User: The target is the CRISPR-associated endoribonuclease Cas2 from Actinomycetes, and the binder is a nanobody.

Target: MDLLVTYDVETVTPRGQRRLRKVAKTCEAYGHRVQQSVFEVVCRETDKVRLVAALQEVIDPAQDTIRIYRLPAHALDDVEHLGKPRLIEPRGALVI

Starting design: AVQLQASGGGFVQPGGSLRLSCAASGFTDDLYPMNWFRQAPGKEREFVSEILIEVDVTYYADSVKGRFTISRDNSKNTVYLQMNSLRAEDTATYYCAKSKPYVNYSRREYYWGQGTQVTVSS

How does this design sit?

Reply: Structures and outcomes here are model predictions, so experiments might show otherwise. Numbering is sequential along each chain.

CDR1 rests on target E28 and A29. CDR2 lies against helices, forming salt bridges from binder E50 to target R50 and binder E54 to target K25. CDR3 reaches the target's strand residues H32, E40 and V42. Each candidate modifies the baseline, the best design so far.

User: What follows from L to V at position 31 with K to V at position 100? Binder L31 touches target E28, while K100 has no steady partner.

Reply: Predicted binding becomes stronger, and both changes enter the baseline. Binder V31 still meets target E28, V100 grazes target L94, and binder L52 gains target A29 and Y30. Smaller side chains may let the loops settle closer, though neither change is isolated.

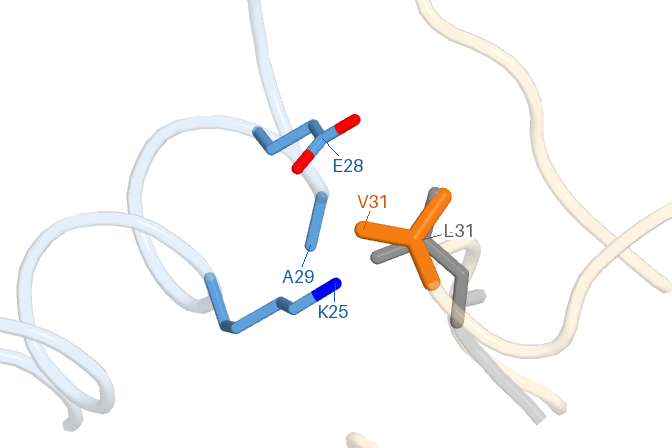
L to V at position 31 (old side chain gray, new orange), with target K25, E28 and A29 in blue. Each close-up shows one of several predicted models, with close polar atoms joined by dashes; only those that persist from model to model count as bonds in the text.

User: Categorise E to K at position 50 with Y to Q at position 110. Binder E50 bonds to target Y30 and R50, and binder Y110 hydrogen-bonds to that same arginine.

Reply: Strongly affinity-reducing in the prediction, with no reliable pose. A lysine facing target R50 would plausibly turn attraction into repulsion, although losing the tyrosine may contribute.

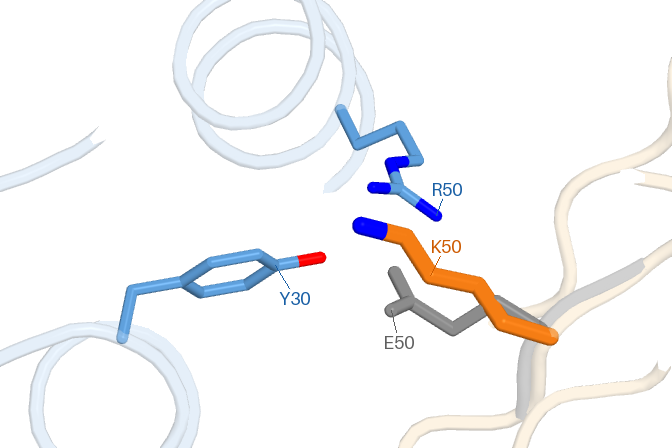
E to K at position 50, overlaid on the baseline pose, with target Y30 and R50.

User: Good or bad for binding: V to K at position 100 with R to G at position 108? The valine grazes target L94, and the arginine rests on target Y30.

Reply: Neither, as modelled, so the baseline stays. Binder K100 finds no steady partner, G108 brushes target R44 and D47, and the pose shifts. The arginine seems dispensable here.

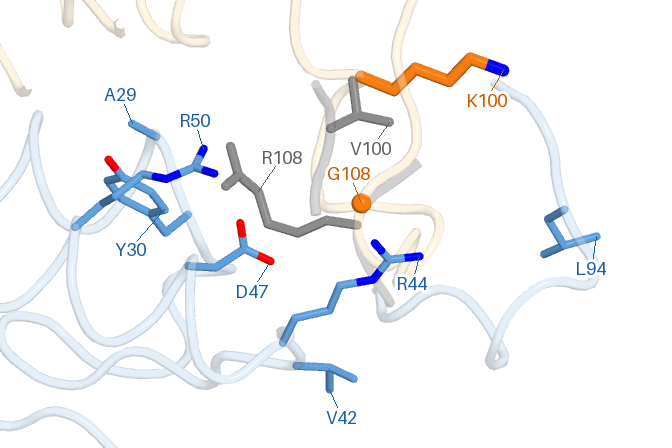
R to G at position 108 and V to K at position 100, with target Y30, R44, D47 and L94.

User: Does Y to I at position 32 with V to Y at position 55 leave binding intact? The old residues touch target R91 and K22, respectively.

Reply: No, predicted binding is badly impaired, and no dependable pose emerges. Lost aromatic packing in CDR1 or crowding beside target K22 could be responsible.

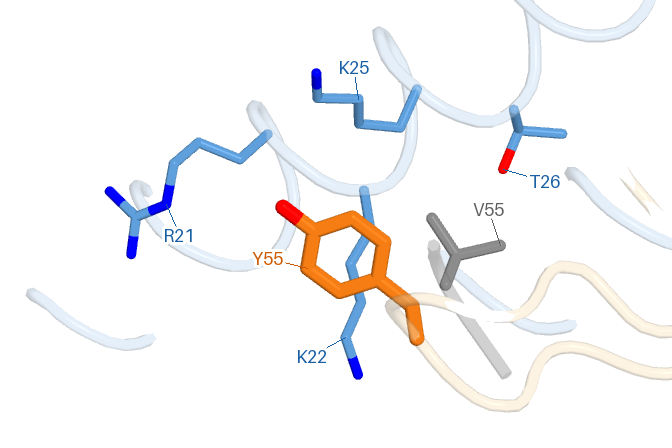
V to Y at position 55, with target R21, K22, K25 and T26.

User: What is the consequence of V to E at position 55 with Y to R at position 102? The valine meets target K22, and the tyrosine meets target H32, P90 and R91.

Reply: Computed binding becomes much weaker, with no trustworthy placement. Glutamate might seem suited to target K22, but any attraction fails to rescue the pair. The new arginine may also repel target R91.

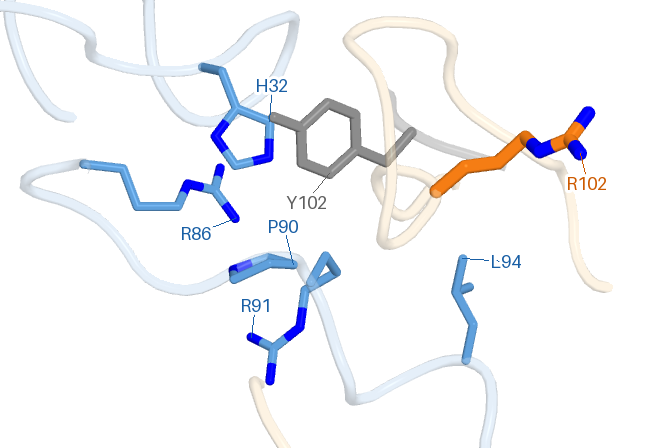
Y to R at position 102, overlaid on the baseline pose, with target H32, P90 and R91.

User: How would you classify T to Q at position 28 with R to I at position 108? The threonine skims target R91 and A93, and the arginine contacts target Y30.

Reply: Roughly affinity-neutral by prediction, so neither is kept. Binder Q28 has no stable contact. Binder I108 lies against target Y30, C43 and D47 and makes a backbone hydrogen bond with target V42. Added contacts need not make a better design.

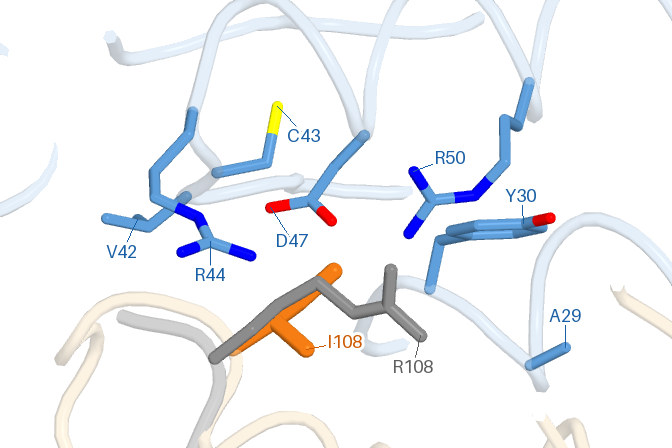
R to I at position 108, with target Y30, V42, C43 and D47.

User: Is V to W at position 55 with Y to F at position 59 good or bad? The valine sits against target K22, and the tyrosine against target R50 and A53.

Reply: Very bad for predicted binding, leaving the pose uncertain. Tryptophan may be too bulky beside the helix, though the lost tyrosine hydroxyl could also matter.

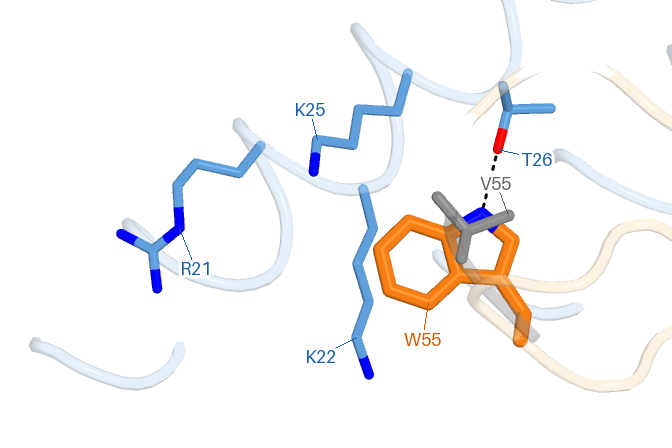
V to W at position 55, with target R21, K22, K25 and T26.

User: Is binding preserved after L to I at position 52 with V to K at position 100? The leucine covers target T26, A29 and Y30, and the valine grazes target L94.

Reply: No, it is expected to suffer greatly, and no clear pose forms. Since binder K100 is tolerated in an earlier pairing, suspicion falls on isoleucine, whose branch near the backbone may fit poorly against the helix.

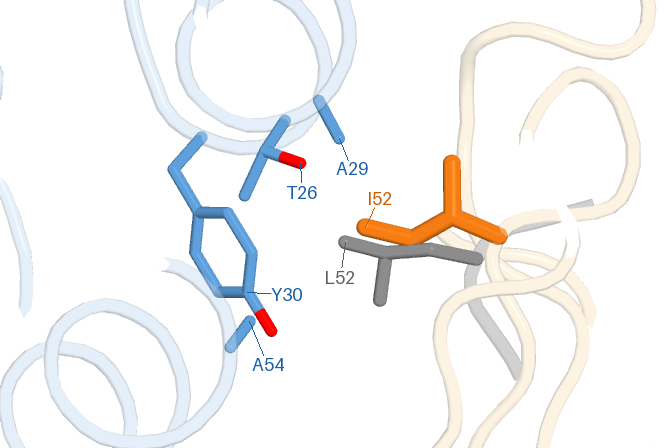
L to I at position 52, with target T26, A29, Y30 and A54.

User: What happens with N to D at position 35 and Y to D at position 102? The asparagine just reaches target R50, and the tyrosine lies on target H32, P90 and R91.

Reply: Modelled binding becomes stronger, and both changes join the baseline. Binder D35 remains at the edge of target R50, while binder D102 makes a backbone hydrogen bond to target H32. Negative charge may suit a surface bearing R50 and R91, although neither aspartate forms a salt bridge.

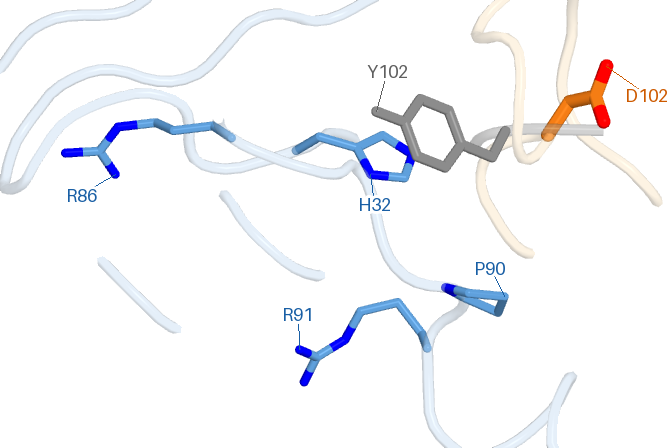
Y to D at position 102, with target H32, R86, P90 and R91.

User: Categorise Y to Q at position 32 with P to R at position 101. The tyrosine contacts target A29, R91 and A93, hydrogen-bonding to R91. The proline sits on target Y30, G31 and H32.

Reply: Affinity-reducing, as computed. Binder Q32 only skims target E28 and A29, while binder R101 hydrogen-bonds to the backbone of target E28 and G31. Those bonds apparently cannot replace the packing of the rings.

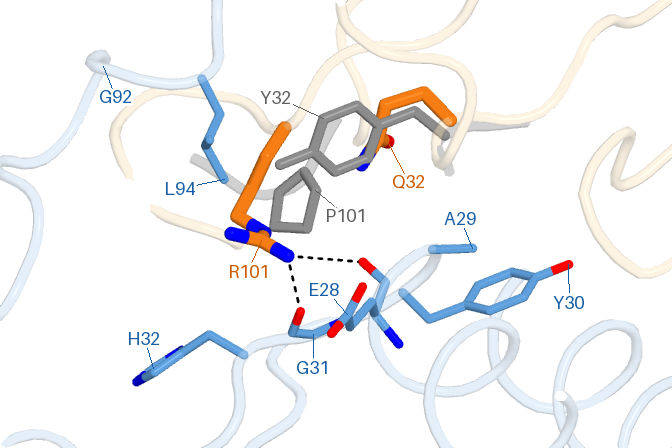
P to R at position 101 and Y to Q at position 32, with target E28, A29, Y30, G31 and H32.

User: Good or bad: T to A at position 28 with E to A at position 54? The threonine hydrogen-bonds to the backbone of target G92, and the glutamate pairs with target K25.

Reply: Bad for expected binding. Binder A28 finds a backbone hydrogen bond with target L94, but binder A54 hardly reaches target K25. The missing salt bridge is a likely cost.

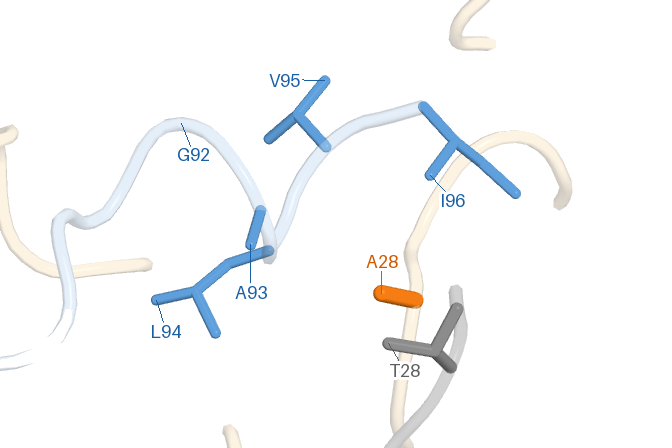
T to A at position 28, with target G92, A93 and L94.

User: Does Y to W at position 32 with R to E at position 107 leave binding intact? The tyrosine contacts target A29, R91 and A93, while the arginine has no steady partner.

Reply: Yes, and predicted binding improves, so both enter the baseline. Binder W32 spreads over target A29, R91 and G92, E107 has no lasting contact, and binder Y105 gains a hydrogen bond to target E40. The broader ring may fill this space better, but the charge reversal could also help.

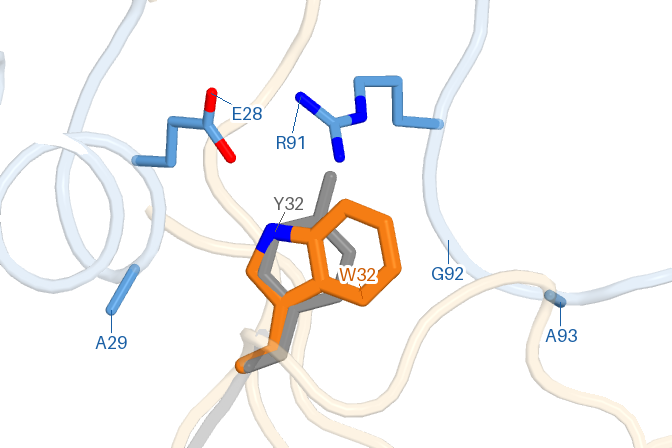
Y to W at position 32, with target A29, R91, G92 and A93.

User: What follows from V to Q at position 55 with R to I at position 108? The valine touches target K22, and the arginine now hydrogen-bonds to the backbone of target A29 and Y30.

Reply: Predicted binding becomes far weaker, without a credible pose. The earlier tolerance of binder I108 points toward glutamine as the problem, though in this baseline the arginine has backbone bonds to lose.

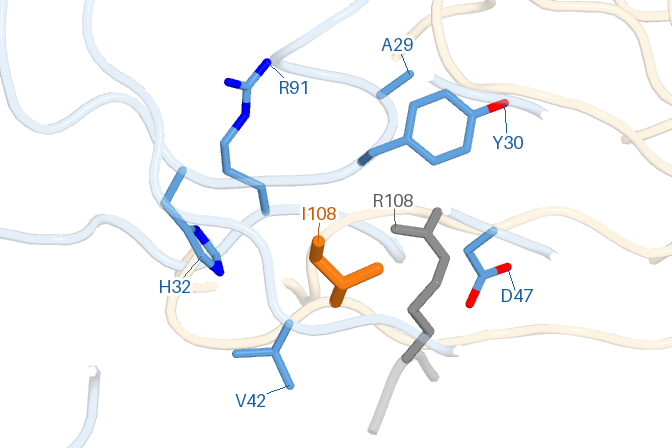
R to I at position 108, overlaid on the baseline pose, with target A29 and Y30.

User: Classify Y to D at position 59 with Y to S at position 105. Binder Y59 covers target V49, R50 and A53. Binder Y105 covers target H32, E40, V42 and L76.

Reply: Sharply affinity-reducing in the model, with the placement unresolved. Short polar side chains probably cannot cover these partly hydrophobic patches, though the two losses cannot be separated.

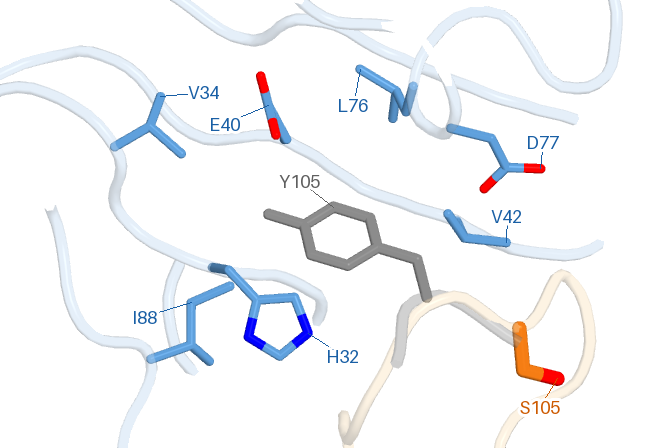
Y to S at position 105, overlaid on the baseline pose, with target H32, E40, V42 and L76.

User: Is T to Y at position 28 with V to T at position 55 good or bad? Binder T28 brushes target L94, and binder V55 meets target K22.

Reply: Very bad for computed binding. Binder Y28 lies on target P90 and L94, and binder T55 on target K22 and K25. However, binder V31 loses target K25 and E28, and binder E54 approaches the like charge of target E28. The new contacts may come at the expense of neighbouring ones.

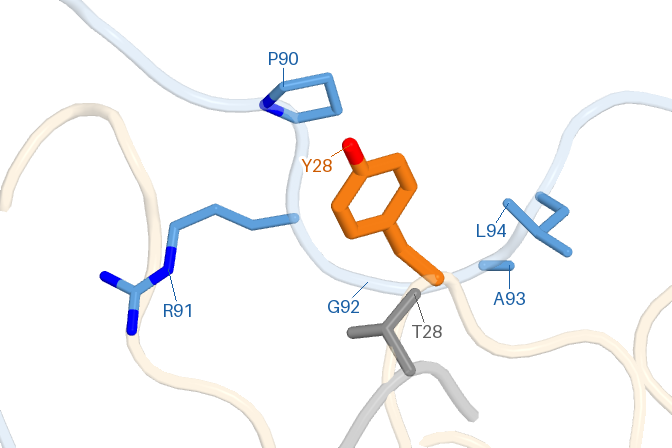
T to Y at position 28, with target P90, G92 and L94.

User: Is binding preserved after E to Y at position 54 with S to I at position 106? The glutamate forms a salt bridge with target K25, and the serine grazes target V42.

Reply: No, modelled binding is severely impaired. Binder Y54 touches target K25 without pairing charges, I106 still only grazes target V42, and binder Y105 loses target L76. As with alanine at position 54, the lost charge is a plausible cause.

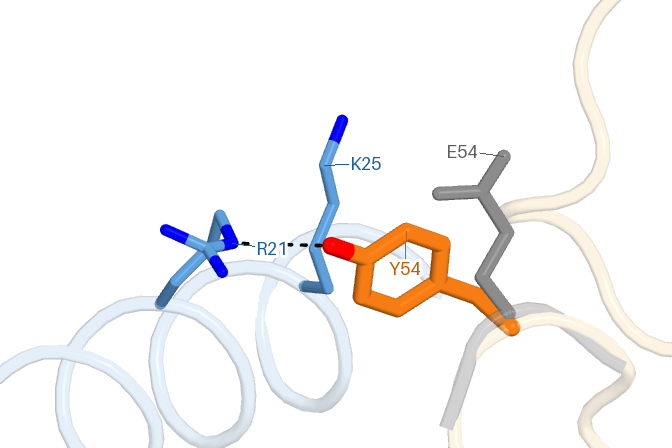
E to Y at position 54, with target R21 and K25.

User: Which design is best overall?

Reply: The baseline carrying V31, W32, D35, V100, D102 and E107. It ranks far above the start, with moderate confidence in its predicted interface.

Final design: AVQLQASGGGFVQPGGSLRLSCAASGFTDDVWPMDWFRQAPGKEREFVSEILIEVDVTYYADSVKGRFTISRDNSKNTVYLQMNSLRAEDTATYYCAKSVPDVNYSEREYYWGQGTQVTVSS

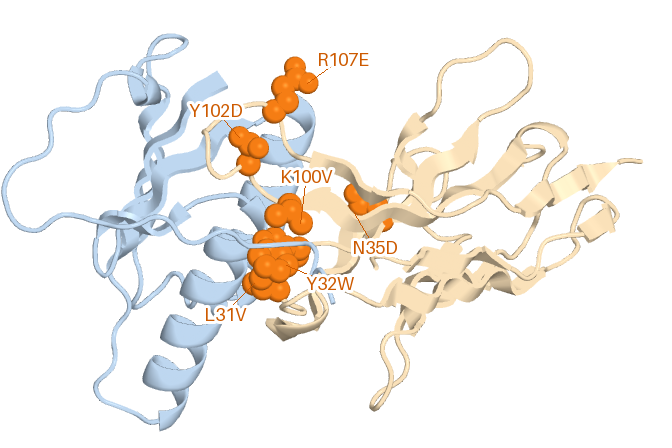
The final complex, with the target pale blue, the binder pale orange and side chains differing from the start as orange spheres.

User: What does this target want from a binder?

Reply: The predictions favor acidic residues facing its basic helices: binder E50 at target R50 and binder E54 at target K25. They also favor aromatic coverage, with binder W32 between target A29 and R91, binder Y59 over target R50 and A53, and binder Y105 on the strands. Binder L52, V55 and P101 supply close nonpolar packing, while position 108 appears more forgiving in some settings.

They disfavor removing those salt bridges or rings, shifting the branch at binder position 52, and placing positive charge at binder positions 50, 101 or 102. Every candidate replacing binder V55 fares far worse, so valine is the safest choice there. Because all changes come in pairs, each single-position preference remains an inference.